Interviewer: Which surface of the target does the binder cover?

Designer: A patch of strands and adjoining loops on immunity protein 26 of a Bacteroidota polymorphic toxin system. The structures and binding effects here all come from prediction, with no laboratory test behind them.

Interviewer: The target sequence is: MIKSQLILDIFDLIFEDFEFEERLRHQIPFLKEGKTEHSTIGLFVYFDAERGIEKYKIPTENIETKDINGNAIERIDGVHLKNSELKILADINVHIKAGIIDCVEIWNMINDYPTTEPSKYELEQVWVKSKKRKLIRD

The starting nanobody, numbered sequentially along its chain, is: EVQLVESGGGLVQTGGSLRLSCTASGSLSSFLFMGWYRQVPGTQYELVAGITISGYPYYEDSVKGRFTISRDNAKNTLYLQMNSLKPEDTGMYYCAGRQFDESSLSWGQGTQVTVSS

The two are predicted to dock like this:
């Protein structure tokens, strides 16, 4: 069970209008927060998947990208995290591995990222044809 | 190690235009994000404009409508078109980017932009 409200809010916004949105949303109840890897400018939150998630696997050919070395990278982006008091303007990626949600990556474009998850924030959809939804936690 | 090299800075009159270029030694597709930062000496770097690998542009409020960020994957180059320049746009401009699986930005050497009255 995912306990972070920030992660749940990210999923609410970032999967909207994605081709396999409904399947990805059905994966969420099968995810548990696992290891968090901190960096100076951000973090990765990895998930452990419970049995049964495999029926909601997605095809990955539409999101596959390759790095400079030719390795497949599968991710969904398009949401920004903002908190001006903490100097946060962060880009967010949801990484997919073998059709399953693998981790959430948050990285701050303007400063170091705090080691404690912010409880106050704004999330915004930023892709061109999005509804530009904002989600605010005060 | 990927290197970023800026060019296109210089001296220009108020109201003028410049186009900054940033060429990468590797493919631009290796960058999750690229941006133009500027610094007034003794201060933090300020993100002026940025673009994600999916092509979503960002602009700091003071440059919206005047500056345009773009990239040309065929030329392996990031651009910043700077129009209607003001003296307050004066500063050192850096190209910076974040590669996949990196925990920090890679930075160029900088190019000076000076806007005279």
């Amino acid at each position: 069970m995912i306990k972070s409200q920030l992660i749940l809010d990210i999923f609410d916004l970032i999967f909207e209008d994605f081709e396999f949105e409904e399947r990805l949303r059905h994966q969420i109840p099968f995810l548990k927060e696992g290891k968090t890897e901190h960096s100076t400018i951000g973090l990765f939150v990895y998930f452990d998947a419970e049995r049964g998630i495999e029926k909601y696997k997605i095809p990955t050919e539409n999101i596959e990208t390759k790095d400079i070395n030719g390795n497949a990278i599968e991710r969904i982006d398009g949401v920004h995290l903002k908190n001006s008091e903490l100097k946060i303007l962060a880009d967010i990626n949801v990484h997919i591995k073998a059709g399953i949600i693998d981790c959430v990556e948050i990285w701050n474009m303007i400063n170091d990222y705090p080691t404690t998850e912010p409880s106050k924030y704004e999330l915004e959809q930023v892709w061109v044809k999005s509804k530009k939804r904002k989600l605010i936690r005060d | 190690e990927v290197q970023l090299v800026e060019s296109g800075g210089g001296l220009v009159q108020t109201g003028g235009s410049l186009r900054l270029s940033c060429t990468a030694s590797g493919s631009l597709s290796s960058f999750l994000f690229m941006g133009w930062y500027r610094q007034v000496p003794g201060t933090q770097y300020e993100l002026v404009a940025g673009i994600t690998i999916s092509g979503y542009p960002y602009y700091e409020d003071s440059v919206k409508g005047r500056f345009t960020i773009s990239r040309d994957n065929a030329k392996n180059t990031l651009y910043l078109q700077m129009n209607s320049l003001k003296p307050e746009d004066t500063g050192m401009y850096y190209c910076a980017g974040r590669q996949f699986d990196e925990s920090s930005l890679s930075w160029g050497q900088g190019t000076q932009v000076t806007v005279s009255s």

Each mutant builds on the template, the best design so far. What's your call on Ser29Asn and Phe33Leu in CDR1, Ser54Ala in CDR2 and Ser104Asp in CDR3?

Designer: The starting template has no reliable pose, so its contacts are unknown. Cut; predicted binding worsens. The mutant is equally hard to place.

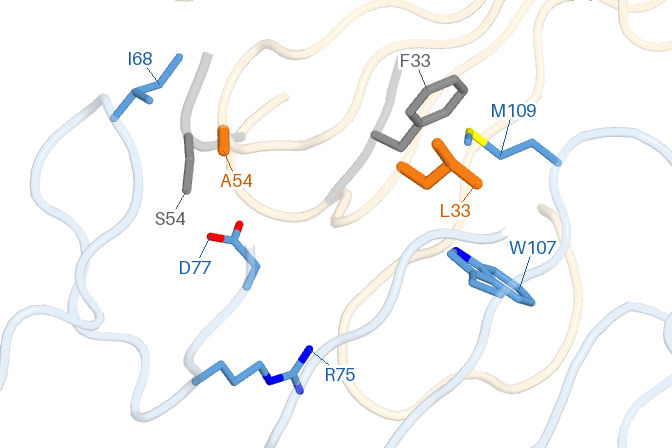
Phe33Leu and Ser54Ala near target Arg75, Asp77 and Trp107, with old side chains gray, new ones orange and target residues blue. In every panel, a dashed line is a polar contact in that particular model; only those that persist from model to model count as bonds in the text.

Interviewer: Do Phe33Met and the CDR3 substitutions Arg98Gln, Phe100Asn and Leu105Phe make the association less stable?

Designer: Yes, it is modelled as less stable. With no dependable pose before or after, contacts can't say why.

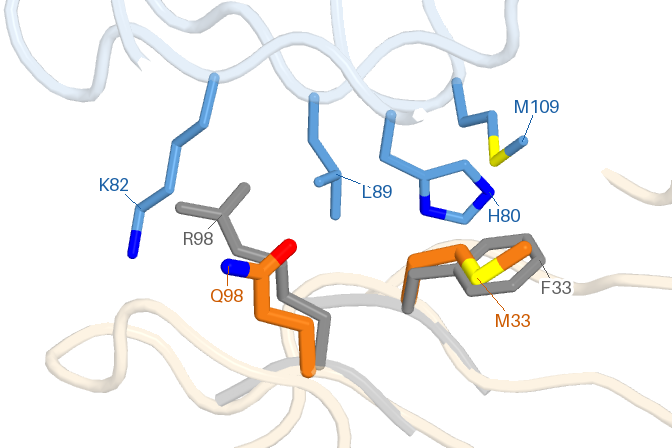
Phe33Met and Arg98Gln near target His80, Lys82 and Leu89, with the old binder laid onto the new pose.

Interviewer: What do Ser30Ile, in CDR1, and Arg98Val do to binding?

Designer: They weaken predicted binding. Both add greasy side chains, but the binder still doesn't settle.

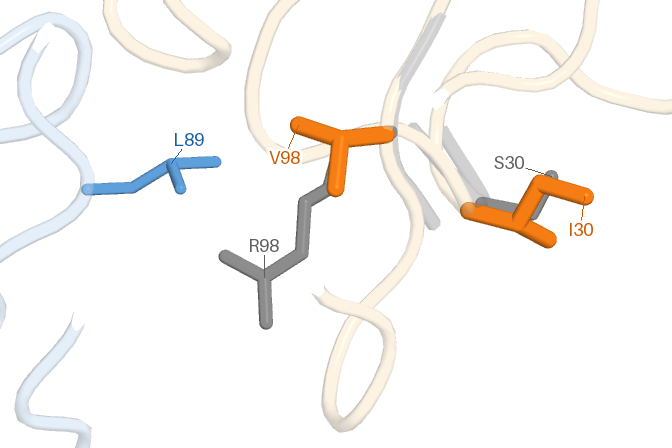
Arg98Val and Ser30Ile with target Leu89, the old binder laid onto the new pose.

Interviewer: How's binding affected by Ser30Arg and, in CDR2, Tyr58Arg?

Designer: It isn't, really, in the prediction, so the template stays. Contacts do emerge: Arg30 rests on target Ile68, while Arg58 meets target His80 and forms a salt bridge with Glu124. It also approaches the target's positive Lys82, which may offset that attraction.

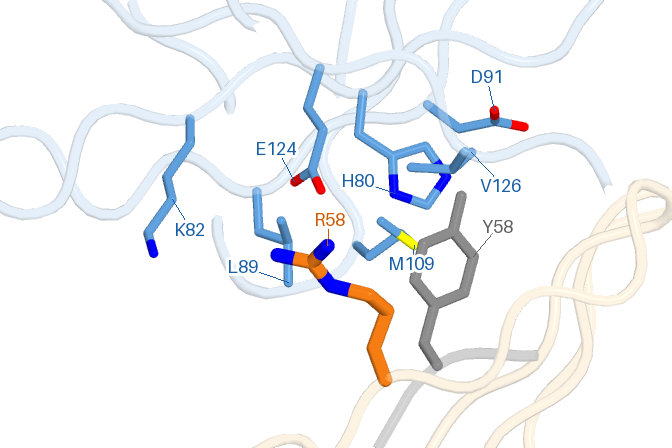
Tyr58Arg near target His80, Lys82 and Glu124.

Interviewer: Arg98Ile with Phe100Trp: keep, cut, or indifferent?

Designer: Cut; computed binding worsens. CDR3 becomes more hydrophobic, but neither version has a pose firm enough to interpret.

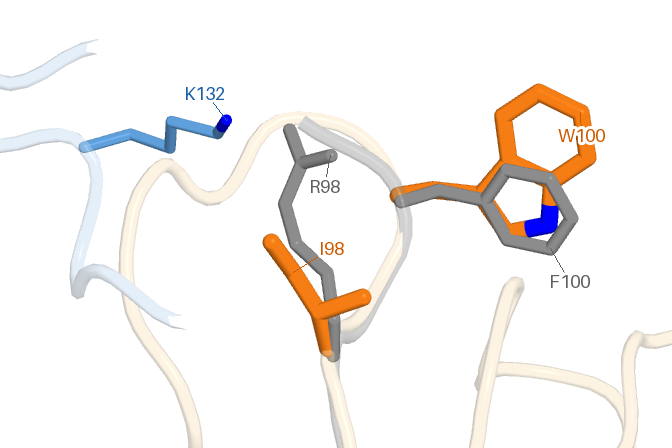
Phe100Trp and Arg98Ile with target Lys132, the old binder laid onto the new pose.

Interviewer: Do Ser30His, Thr52Glu in CDR2, Tyr58Phe and Phe100Ile destabilize the association?

Designer: Yes, it is expected to be less stable. Placement remains uncertain, so I can't blame any one substitution.

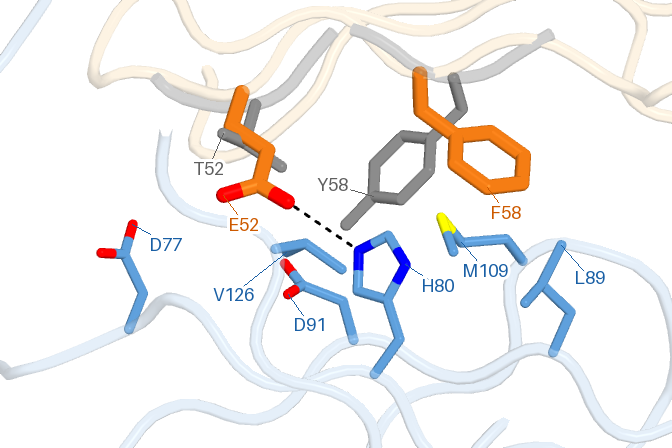
Thr52Glu and Tyr58Phe near target Asp77, His80 and Asp91.

Interviewer: What do Phe33Tyr and Arg98Lys do to binding?

Designer: Neither old residue has a known partner. The pair greatly strengthens predicted binding, and this mutant becomes the template. Tyr33 lies against target Trp107 and Met109. Lys98 forms a salt bridge with target Glu105 and also leans on Trp107. Lysine offers a hydrocarbon stem for the ring and a charged tip for the acid. Arginine is positive too, so shape may matter, though I can't separate that from the tyrosine's effect.

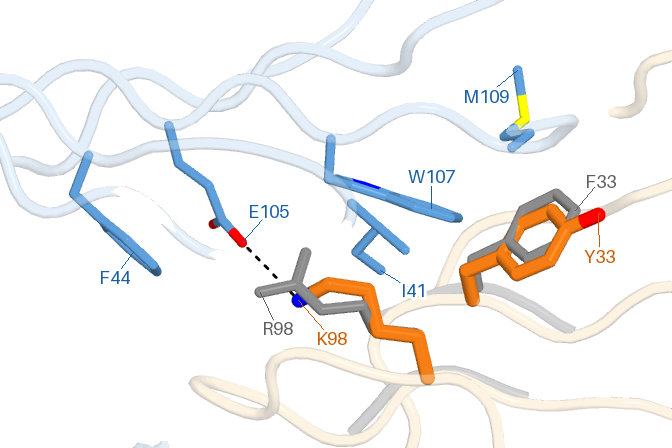
Arg98Lys and Phe33Tyr near target Glu105, Trp107 and Met109.

Interviewer: How's binding affected by Tyr33Trp and Thr52Lys?

Designer: Tyr33 sits on target Trp107 and Met109, while Thr52 only grazes target Asp77 and Asp91. The predicted effect is positive, and both enter the template. Trp33 keeps the same partners with a broader ring, and Lys52 forms salt bridges with both aspartates. Together they apparently outweigh three lost contacts: binder Leu32 with target Arg75, Ser54's hydrogen bond to target Asp77, and Phe100 with target Lys66.

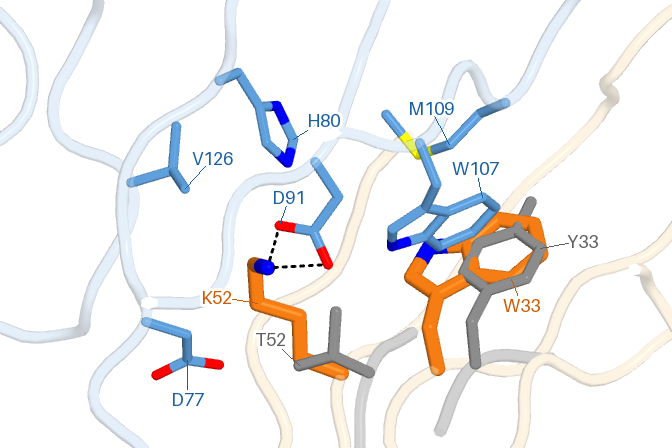
Thr52Lys and Tyr33Trp near target Asp77, Asp91, Trp107 and Met109.

Interviewer: Give me a call on Ser30Thr with Lys98Leu.

Designer: Ser30 touches target Ile68, and Lys98 engages target Glu105 and Trp107. Cut; predicted binding worsens sharply, and the pose becomes unreliable. Leucine cannot form a salt bridge, which seems a likelier cause than threonine's extra methyl group.

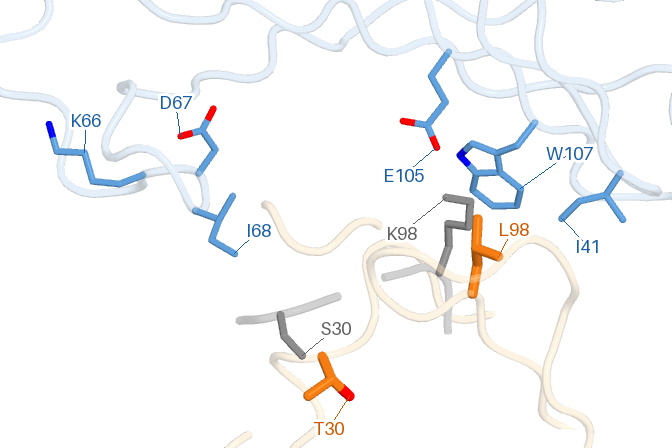
Lys98Leu and Ser30Thr near target Ile68, Glu105 and Trp107.

Interviewer: Do Leu32Trp, in CDR1, and Lys98Val make the association less stable?

Designer: Both old residues lean on target Trp107, and Lys98 pairs with target Glu105. Yes, it is modelled as far less stable, with no trustworthy pose. Losing the lysine's charge could suffice, so this says little about tryptophan at 32.

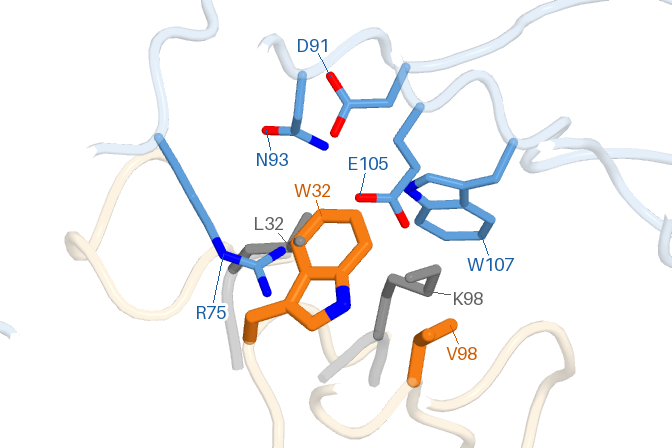
Leu32Trp and Lys98Val near target Asn93, Glu105 and Trp107.

Interviewer: What do Phe100Glu and Leu105Trp do to binding?

Designer: Binder Phe100 covers target Thr65, Ile73 and Arg75, and binder Leu105 touches target Trp107. Predicted binding weakens greatly, and the binder has no clear position. Glutamate gives up aromatic packing, and tryptophan may crowd its site; either could be responsible.

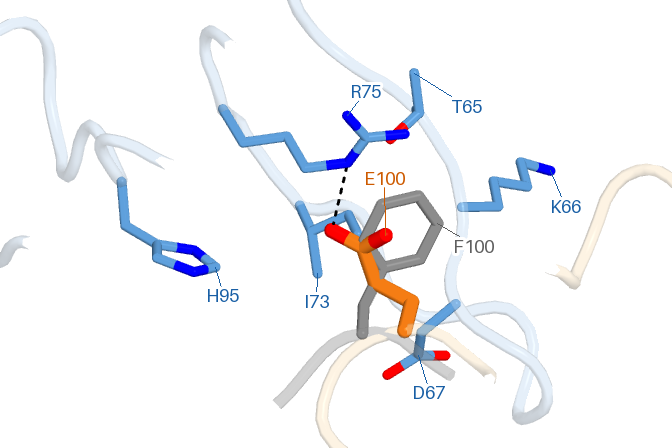
Phe100Glu near target Thr65, Ile73 and Arg75.

Interviewer: How's binding affected by Ser30Tyr, Leu32Asp, Tyr56Leu in CDR2, and Lys98Ser?

Designer: Ser30 meets target Ile68, Leu32 meets target Trp107, and Tyr56 lies across target Val126, Trp127 and Val128. Lys98 holds its salt bridge. The prediction is strongly negative, with no settled pose. Lysine's removal is again a suspect, but the other substitutions cloud the picture.

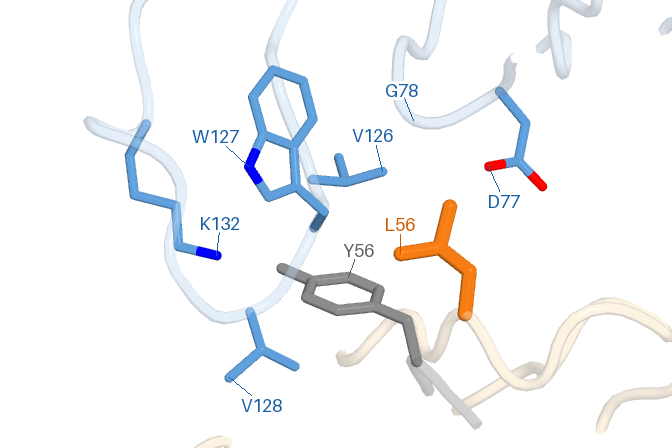
Tyr56Leu near target Val126, Trp127 and Val128.

Interviewer: Keep or cut Tyr56Asn with Ser103Asp, in CDR3?

Designer: Tyr56 covers that same valine and tryptophan stretch, and Ser103 makes a backbone hydrogen bond to target Ser39. Cut; computed binding worsens. Asn56 only brushes the stretch, Asp103 touches Ser39 without the bond, and binder Phe100 leaves target Thr65. The lost packing and the lost bond are both plausible costs.

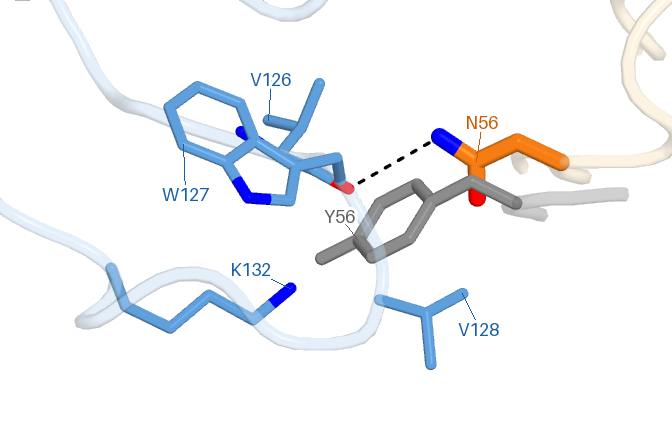
Tyr56Asn near target Val126, Trp127 and Val128.

Interviewer: Do Lys98Trp and neighboring Gln99Trp destabilize the association?

Designer: Lys98 works with target Glu105 and Trp107, while Gln99 scarcely reaches target Ile68. Yes, predicted stability falls steeply, and the pose is no longer credible. Two bulky rings apparently can't stand in for the charge pair, and may not fit.

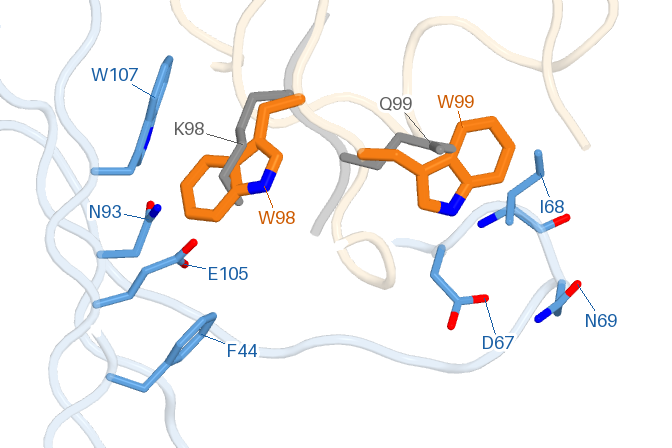
Lys98Trp and Gln99Trp near target Ile68, Glu105 and Trp107, with the mutant laid onto the template's pose.

Interviewer: What do Leu32Tyr, Ile53Ser in CDR2, Tyr56Asn and Ser103Ile do to binding?

Designer: On the target, Leu32 touches Trp107, Ile53 skims Arg75, Tyr56 covers Val126 through Val128, and Ser103 bonds to Ser39. The substitutions strengthen predicted binding, and all four join the template.

Tyr32 nestles against target Arg75 and Asn93 and hydrogen-bonds to Asp77, Asp91 and Asn93. Ile103 keeps the backbone bond and packs against target Ser39, Ile41, Gly42, Leu43, Phe44 and Glu105. A hydroxyl among polar groups and a branched hydrocarbon on a largely nonpolar patch probably explain the gain, since Ser53 has no steady partner and Asn56 makes only glancing contact.

Elsewhere, binder Tyr58 gains target His80, and binder Asp101 forms a salt bridge with target Arg75. Against that, Lys98 now lies near the like-charged Arg75, and Phe100 loses its packing on target Thr65, Ile73 and Arg75.

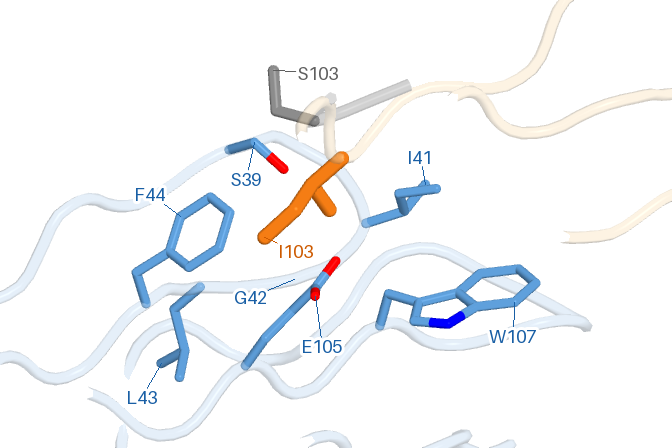
Ser103Ile near target Ser39, Ile41, Leu43 and Phe44.

Interviewer: How's binding affected by Ile103Phe and Leu105Pro?

Designer: Ile103 fills that patch, while binder Leu105 hardly touches target Ile41 and Trp107. Very negatively, by the prediction. Phe103 reaches target Glu37, Ser39 and Phe44 but loses the backbone bond and much of the patch. Pro105 stays peripheral. Binder Tyr32 trades its bonds to target Asp77 and Asp91 for one to Trp107 and loses its packing on Asn93, while Phe100 regains target Ile73 and Arg75. The ring may fit poorly, or proline may distort the loop.

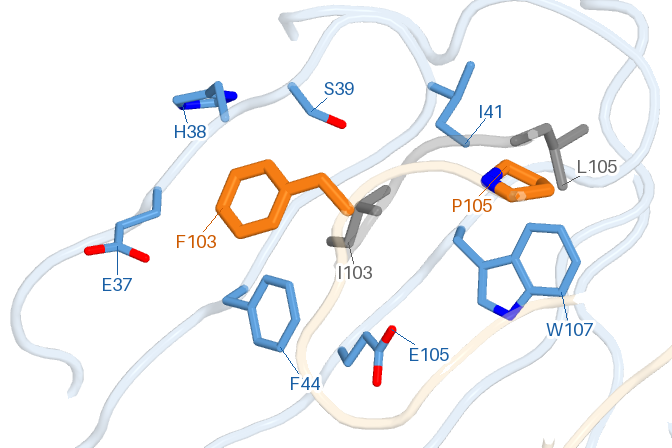
Ile103Phe and Leu105Pro near target Glu37, Ser39, Phe44 and Trp107.

Interviewer: And your call on Asp101Gly, in CDR3, with Ile103Asn?

Designer: Asp101 pairs with target Arg75, and Ile103 spans the patch around target Phe44. Cut; predicted binding worsens. Gly101 merely brushes Phe44, and Asn103 keeps only Ser39, including the backbone bond. Tyr32 again swaps both target aspartates for Trp107. Phe100 returns to target Ile73 and Arg75, and Lys98 escapes Arg75's charge, but that seemingly can't repay the lost salt bridge and packing.

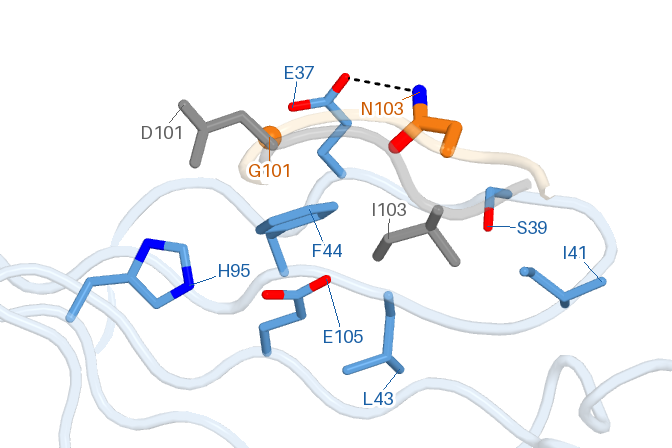
Ile103Asn and Asp101Gly near target Ser39, Ile41 and Phe44.

Interviewer: Which design comes out best?

Designer: The one carrying Leu32Tyr, Phe33Trp, Thr52Lys, Ile53Ser, Tyr56Asn, Arg98Lys and Ser103Ile. It has a confidently modelled interface and far better predicted binding than the start. Its sequence is: EVQLVESGGGLVQTGGSLRLSCTASGSLSSFYWMGWYRQVPGTQYELVAGIKSSGNPYYEDSVKGRFTISRDNAKNTLYLQMNSLKPEDTGMYYCAGKQFDEISLSWGQGTQVTVSS

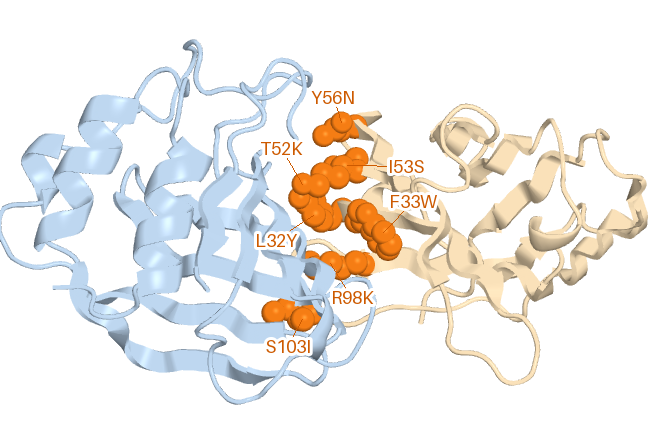
The final complex, with the target pale blue, the binder pale orange and side chains that differ from the start as orange spheres.

Interviewer: So what does this target want from a binder?

Designer: The predictions favor lysine at binder position 98, pairing with target Glu105, and a large aromatic at 33 over target Trp107 and Met109. They favor lysine at 52 and tyrosine at 32 for target Asp77 and Asp91, aspartate at 101 for target Arg75, and isoleucine at 103 for the patch from target Ser39 to Phe44.

Unchanged residues add support. In the framework, Tyr37 hydrogen-bonds to the backbone of target Met109, Gln44 bonds to target Lys87, and Leu47 rests on target Met109 and Ile110. Binder Tyr58 covers target His80 and Leu89, and Phe100's backbone bonds to target Arg75.

The predictions argue against uncharged residues at 98, aspartate, asparagine or phenylalanine at 103, and tryptophan or proline at 105. Every substitution comes with others, though, so these preferences are inferences from combinations.